# Design review of a minibinder against an Actinomycetes VOC domain-containing protein

The starting design was an 88-residue minibinder that laid a β-sheet and its N-terminal loop against a VOC domain-containing protein from Actinomycetes.

Target sequence, possibly one domain of the protein: MCSVHVTDPASAHEFYTGKLGFETLVAMPEGMLFVVHAPGQDVGLLLEPSDPEIAEPYRAAVYERGLPAIVFGSDDLDADIARLREAGVSVVGDVMTDPSGRSVLIDDEHGNYVQLHESVS

Starting binder: GRLRIYPFVFQIFYPLGDDDVLVQIQVDEDGIFFVHVLFPNGEVFFINVFFPDDFDDPDAILHVRLDGEFFEVRRSEFEDFLRDFFNR

Predicted complex (target, then binder):
Amino acid sequence: MCSVHVTDPASAHEFYTGKLGFETLVAMPEGMLFVVHAPGQDVGLLLEPSDPEIAEPYRAAVYERGLPAIVFGSDDLDADIARLREAGVSVVGDVMTDPSGRSVLIDDEHGNYVQLHESVS
Amino acid sequence: GRLRIYPFVFQIFYPLGDDDVLVQIQVDEDGIFFVHVLFPNGEVFFINVFFPDDFDDPDAILHVRLDGEFFEVRRSEFEDFLRDFFNR
């Protein structure tokens, strides 16, 4: 169970499914309720609206500093980068390597940087 | 399709001086922690914390990437390390 605050949950739902490759668990637009998951996972990702008094200042502070709001795992980072670039997703900066593995940022077009992380094998 | 979602393991308020700190954590399948820290003044940090296989060992060494720097911190000293860093 996790969540990310997005500027527009309905548009973010189309991005997360159409570009990032997640699948829909719940889509109830009248309630601004959108939940996605990765194929083969039981874990849901809630695409939350950004409340202007609490959530939006937090989201904006993270994004302004160039920090990821959330991390997703990748089994093959180079292949995922190539696929996402082909789909028109903005890949931000260079791949970083550290003792935990390799990572890169993408922009989710809905107010967040997202880290893709490939663990050491 | 190849991306995986890492669940949140918790959020905490952590008292630090006169202010509370929000901490939000994800964990991957290999035990890597991805930590966001938000201070009341709006400062935000992102921390990678690499836990070893035997994380119950107080002498285990954590590998911490914080603010572009690397640290090796004994598990028993991790809370004090964070407190010292954020009181800098």
């Amino acid at each position: 169970m996790c969540s990310v605050h997005v500027t527009d949950p309905a548009s973010a739902h189309e991005f997360y499914t159409g570009k990032l490759g997640f699948e829909t668990l719940v889509a109830m637009p009248e309630g601004m309720l959108f939940v996605v998951h990765a194929p083969g996972q039981d874990v849901g990702l809630l695409l939350e609206p950004s409340d202007p008094e609490i959530a939006e200042p937090y989201r904006a502070a993270v994004y302004e500093r160039g920090l990821p709001a959330i991390v997703f795992g990748s089994d093959d980072l180079d292949a995922d980068i190539a696929r996402l670039r082909e789909a028109g997703v903005s890949v931000v900066g260079d791949v970083m390597t550290d003792p935990s593995g390799r990572s890169v940022l993408i922009d989710d077009e809905h107010g967040n940087y997202v880290q893709l992380h490939e663990s050491v094998s | 399709g190849r991306l995986r979602i890492y669940p949140f393991v918790f959020q905490i308020f952590y008292p630090l001086g006169d202010d509370d700190v929000l901490v939000q954590i994800q964990v991957d399948e290999d035990g890597i922690f991805f930590v966001h820290v938000l201070f009341p003044n709006g400062e935000v940090f992102f921390i990678n914390v690499f836990f070893p296989d035997d994380f119950d060992d107080p002498d285990a060494i954590l590998h911490v990437r914080l603010d572009g720097e690397f640290f090796e911190v004994r598990r028993s000293e991790f809370e004090d390390f964070l407190r010292d860093f954020f009181n800098r």

In the binder's loop, L3 and I5 lay against a hydrophobic patch around target F22 and F72, while R4 formed a salt bridge with target D75. On the sheet, binder Q26, F34 and F46 gathered around target V71, and binder V44 met the target helix carrying A61 and V62. Binder R65 paired with target D98; the target also has an R65, beside binder V44.

All structures and outcomes here were computed, and no binder was made or measured. Every swap was in the binder, and each candidate was built on and compared with the current lead, initially the starting design.

## I5A/H36I

Computed binding went down with I5A/H36I. Binder I5 had rested among target F22, V43, L45 and F72, and binder H36 had hydrogen-bonded to the backbone of target P68. Alanine offers less hydrophobic surface and isoleucine has no side-chain donor, but the candidate could not be placed reliably, so either swap may have been responsible.

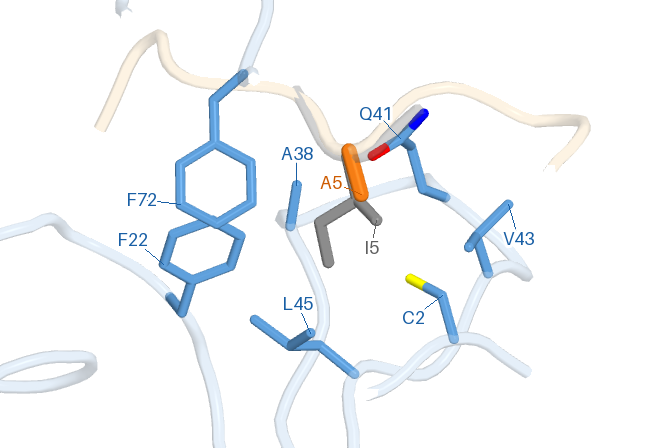
Binder I5A, with the old side chain in gray, the new one in orange, and target residues including F22, V43, L45 and F72 in blue. Only one of the repeated predictions is pictured each time, with dashes for its possible hydrogen bonds; the discussion ignores those that don't recur across predictions.

## I5S/F8M/H36L

I5S/F8M/H36L scored level with the current lead and was not kept. Binder S5 retained the backbone hydrogen bond to target Q41 and still touched target V43. Binder M8 lost its hold on the target's N-terminus, and binder L36 moved to target V62. New hydrogen bonds from binder N48 to target D98 and S100 may have offset the losses.

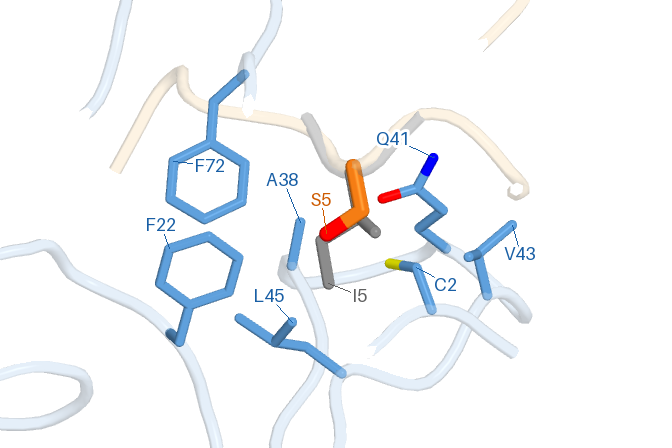
Binder I5S near target F22, Q41, V43 and F72.

## F45Y

F45Y left computed binding essentially unchanged, and the current lead stayed. The phenylalanine had only grazed target L67, and the tyrosine likewise just brushed target R65 and L67. At this rim position, an added hydroxyl apparently mattered little.

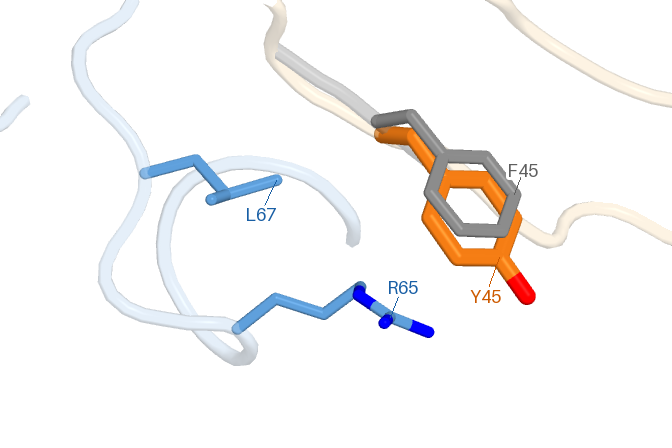
Binder F45Y beside target R65 and L67.

## V44L/F46D

The pair V44L/F46D was computed to be unfavorable. Binder V44 had fitted against target A61 and V62, and binder F46 had covered target L67, P68 and V71. No dependable binding arrangement emerged afterward. Burying a carboxylate on that nonpolar patch was a likely cost, although the larger leucine may also have contributed.

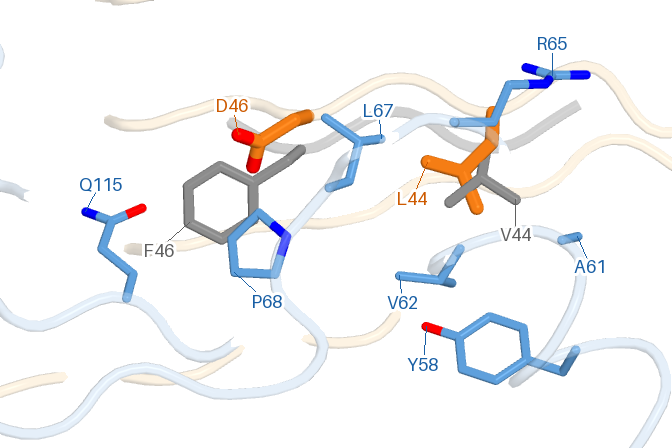
Binder V44L/F46D with target A61, V62, L67, P68 and Q115.

## H36N/G42I

The H36N/G42I candidate was predicted to bind worse, and its position on the target was uncertain. Binder G42 had used its backbone to hydrogen-bond with target R65, a geometry that a bulky, branched residue might disturb. Asparagine could in principle replace histidine as a donor to target P68, but the swaps were not separated.

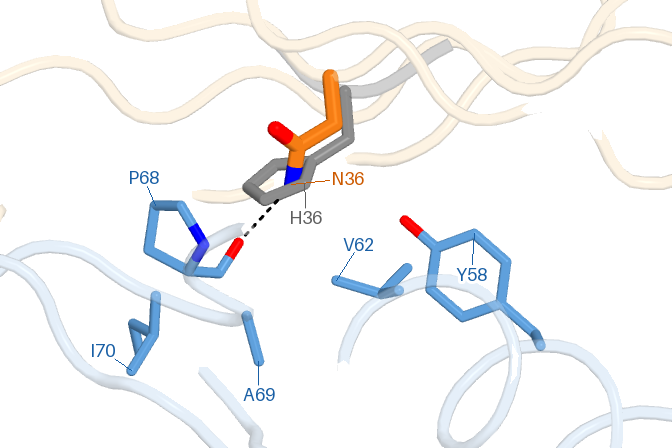
Binder H36N near target P68, A69 and I70.

## H36M/F70R

With H36M/F70R, the score held about steady, and neither swap was adopted. Binder M36 traded the hydrogen bond to target P68 for packing against target V62. Binder R70 left target P99, stayed against target D98 and bonded to the backbone of target T97. These exchanges seemed roughly to balance.

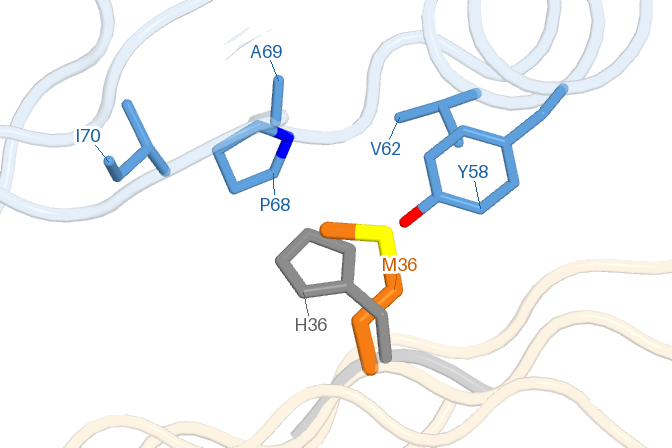
Binder H36M with target Y58, V62, P68 and A69.

## R4Y/H36V/F45M

R4Y/H36V/F45M scored below the current lead. Tyrosine removed the charge that had paired binder R4 with target D75, and valine could not reproduce the histidine's bond to target P68. Binder F45 had been peripheral. With no trustworthy model of the complex, the polar losses remained only a plausible explanation.

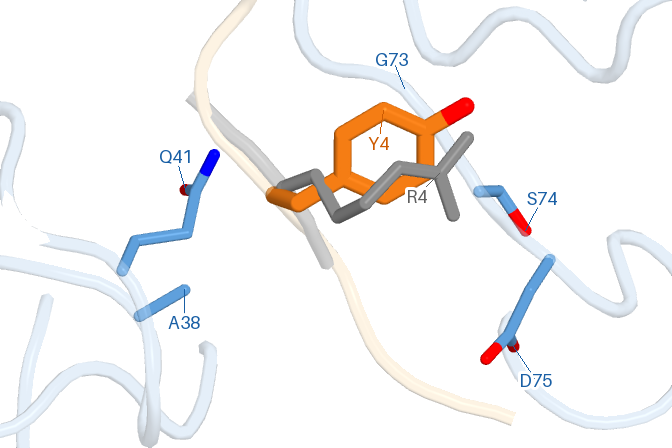
Binder R4Y near target Q41, G73 and D75.

## F34W

F34W was computed to be neutral and was set aside. Tryptophan lay against target V71 and H117, just as phenylalanine had, while the hydrogen bond from binder D28 to target S119 was among the contacts lost elsewhere. The site appeared to accept a larger ring without rewarding it.

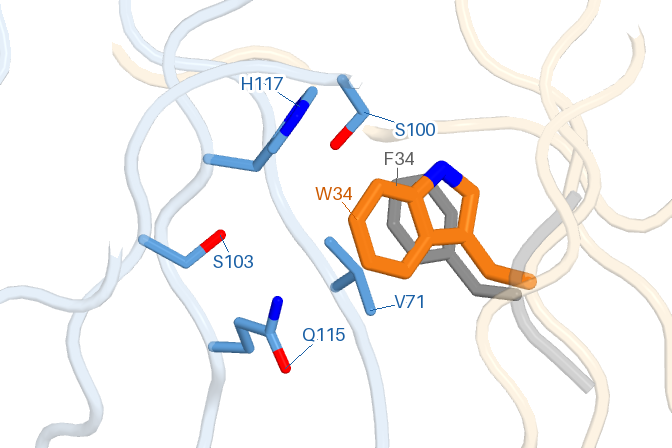
Binder F34W beside target V71, Q115 and H117.

## R2K/H36F/R65N

R2K/H36F/R65N was inferior by the score, and the modelled binder found no well-defined seat. Binder R2 had hardly engaged the target. The likelier costs were therefore removing the charge that binder R65 offered target D98, or the donor that binder H36 offered target P68.

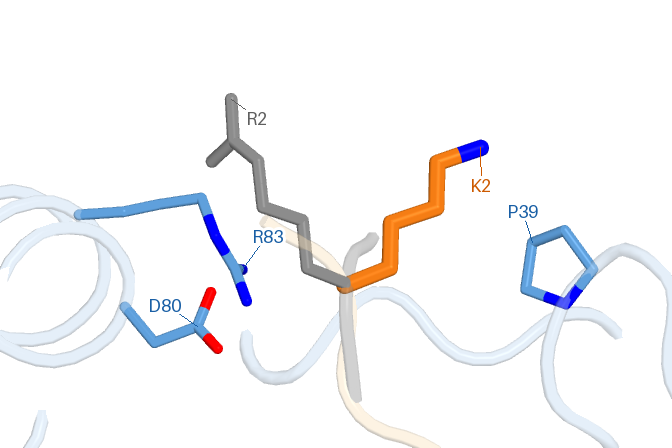
Binder R2K near target P39, D80 and R83.

## N48Q

Computed binding went up with N48Q, which became the current lead. Asparagine had only skimmed target D98, S100 and Q115, whereas glutamine hydrogen-bonded to each. Its extra methylene probably brought the amide within reach of this polar cluster. Binder R65 also gained contacts with target M96 and Q115.

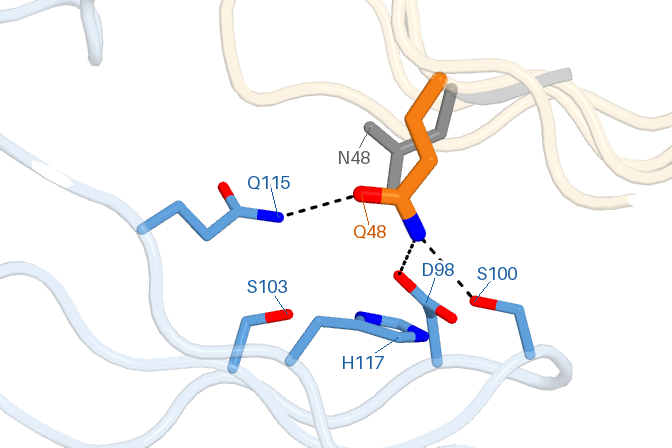
Binder N48Q with target D98, S100 and Q115.

## F8L/D30M/F46I

F8L/D30M/F46I scored far below the current lead. Binder I46 touched only target L67, where the ring had also reached target P68, V71 and Q115. Binder L8 lost the backbone pairing with target M1, and binder M30 lost the hydrogen bond to target S119. Reduced coverage at position 46 was a reasonable suspect, though every swap gave something up.

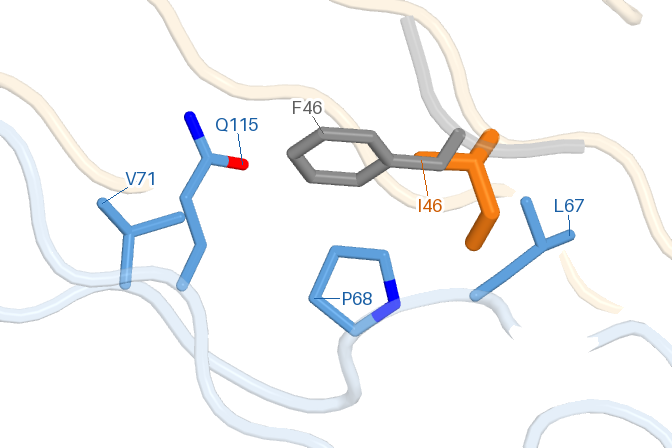
Binder F46I beside target L67, P68, V71 and Q115.

## L3M

L3M was predicted to bind about as well as the current lead, which remained in place. Methionine kept target F22 but let go of target F72, D80 and L116. New backbone hydrogen bonds, from binder G1 to target D80 and binder R2 to target D75, suggested that the loop adjusted to compensate.

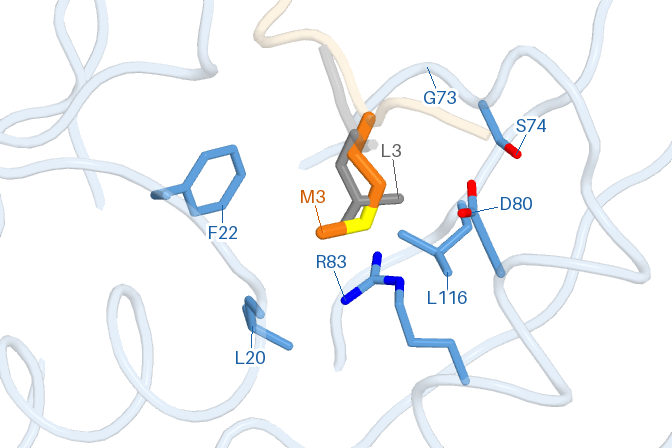
Binder L3M near target L20, F22, D80 and L116.

## Q26M

The single swap Q26M was computed to be unfavorable. Glutamine had both touched target V71 and hydrogen-bonded to its backbone, while methionine simply leaned on target I70. Since these side chains are similar in size, the loss of a polar partner for the target backbone was the probable cause.

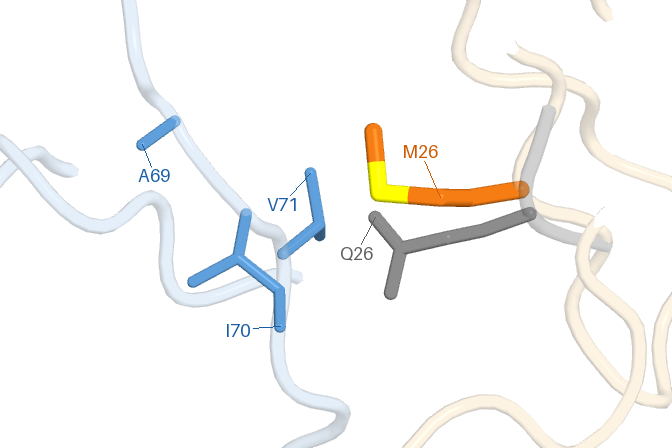
Binder Q26M with target A69, I70 and V71.

## R4V/F46H

R4V/F46H sent computed binding sharply down, and no convincing complex was obtained. Valine could not preserve the salt bridge to target D75, and histidine offered a smaller, more polar ring to target L67, P68 and V71. Either change, or both, could have accounted for the drop.

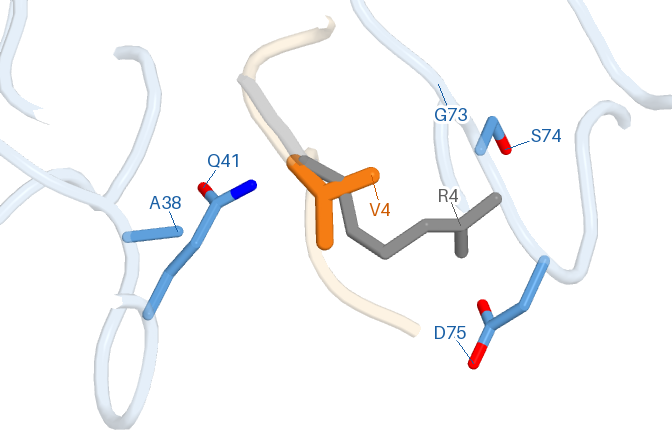
Binder R4V near target Q41, G73 and D75.

## V23L

V23L scored above the current lead and was carried forward. Neither valine nor leucine had a persistent contact with the target. Elsewhere, binder F45 settled against target R65 and binder F50 against target P99. A change in the binder's own packing was possible, but direct contacts did not explain the gain.

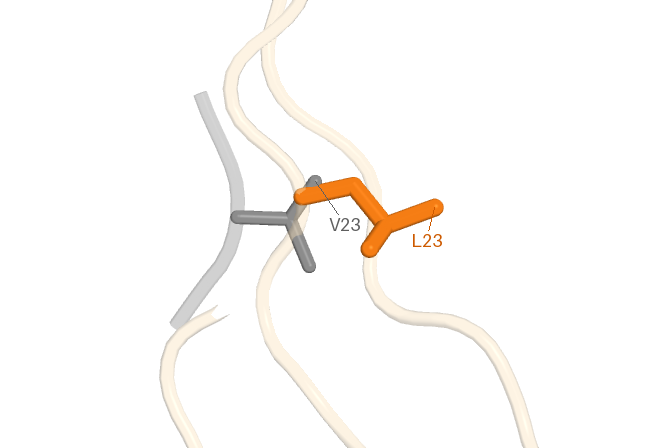
Binder V23L, with no target residue near enough to be drawn.

## V44Y

The V44Y candidate was predicted to bind much worse. Valine had nestled against target Y58, A61 and V62, with a backbone hydrogen bond to target R65. Tyrosine reached target L67 but lost both target A61 and that bond. The ring was probably too large for the close approach to this helix.

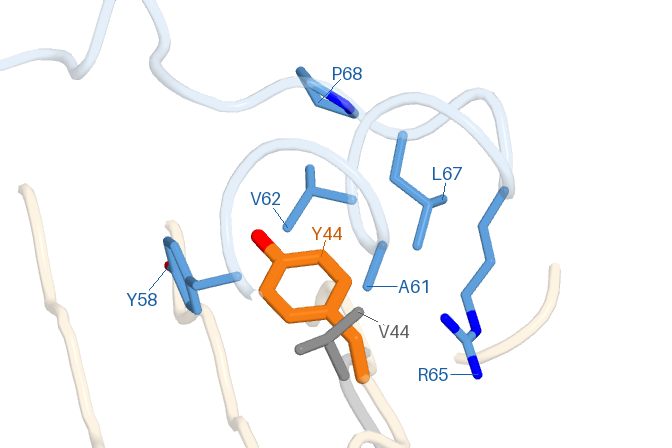
Binder V44Y beside target Y58, A61, V62, R65 and L67.

## I32V/F45Y/D54G

I32V/F45Y/D54G was superior by the score and became the current lead. Binder V32 kept target S100 but released target H117, binder Y45 stayed against target R65, and binder position 54 had no lasting contact before or after. Binder V44 gained packing with target R65. These modest shifts gave no clear explanation, and F45Y alone had been neutral in the starting design.

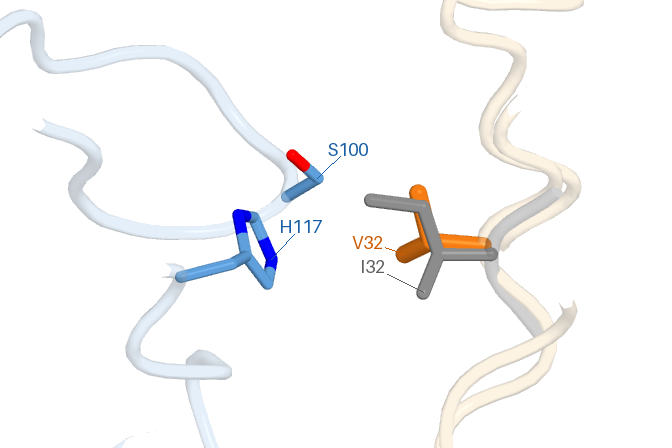
Binder I32V with target S100 and H117.

## Y6Q/H36N

Together, Y6Q/H36N were computed to be favorable, and both were kept. Binder Q6 replaced the tyrosine's packing along target V71, F72 and G73 with a hydrogen bond to the backbone of target V71. Binder N36 preserved the bond to target P68. Amides seemed to suit this exposed backbone, which cast suspicion on G42I in the earlier H36N/G42I candidate, although the backgrounds differed.

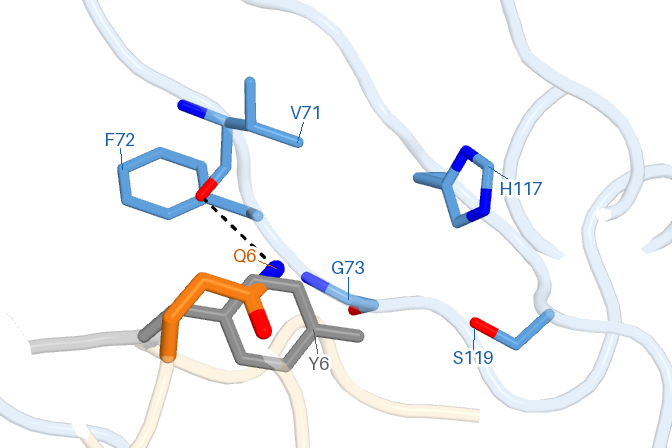
Binder Y6Q near target V71, F72 and G73.

## D28H/R65T

Computed binding went down steeply with D28H/R65T. Binder T65 no longer engaged the target, whereas arginine had paired with target D98, bonded to target Q115 and lain against target M96. Binder H28 shifted from target S119 to target V71, whose backbone bond with binder Q6 disappeared. Both the lost salt bridge and competition for that backbone may have mattered.

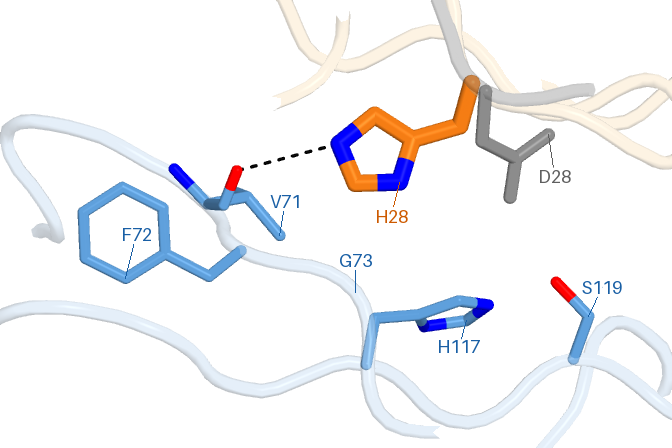
Binder D28H with target V71, H117 and S119.

## The final design: Y6Q/V23L/I32V/H36N/F45Y/N48Q/D54G

The best design overall was the candidate that added Y6Q/H36N. It scored far above the starting design, and its interface was predicted with confidence.

Final binder: GRLRIQPFVFQIFYPLGDDDVLLQIQVDEDGVFFVNVLFPNGEVYFIQVFFPDGFDDPDAILHVRLDGEFFEVRRSEFEDFLRDFFNR

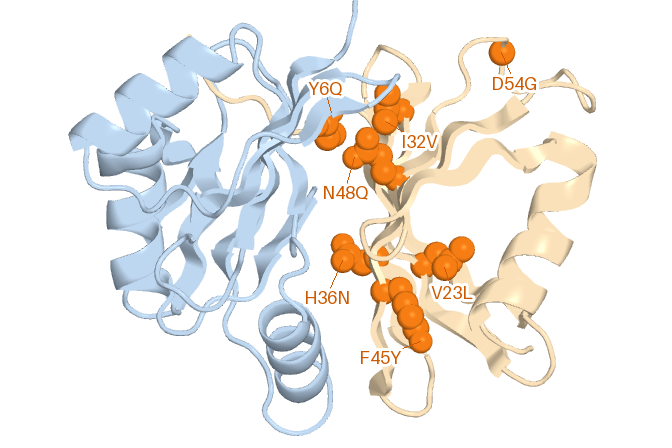
The whole final complex, with the target in pale blue, the binder in pale orange and the side chains changed from the start as orange spheres.

## What this target wants from a binder

The predictions favored a hydrophobic center with closely matched side chains: phenylalanine at binder position 46 over target L67, P68 and V71, and a compact valine at 44 against the target helix. Tyrosine at 44 was strongly disfavored. Every candidate replacing binder F46 scored lower, though each carried other swaps. Binder position 34 accepted either phenylalanine or tryptophan against target V71 and H117.

Around that center, the predictions favored polar groups with enough reach. The clearest evidence was for binder Q48 at target D98, S100 and Q115, and binder Q26 at the backbone of target V71. Binder Q6 and N36, which also bonded to target backbone, helped as a pair. Binder R4 and R65, opposite target D75 and D98, looked worth keeping, although neither was changed alone.

Binder positions 3 and 45 tolerated conservative swaps, and V23L showed that a position off the interface could raise predicted binding. The changes to avoid, on these predictions, were adding bulk at 44, putting smaller or polar residues at 46, removing the amide at 26, and giving up the arginines that faced the target's aspartates.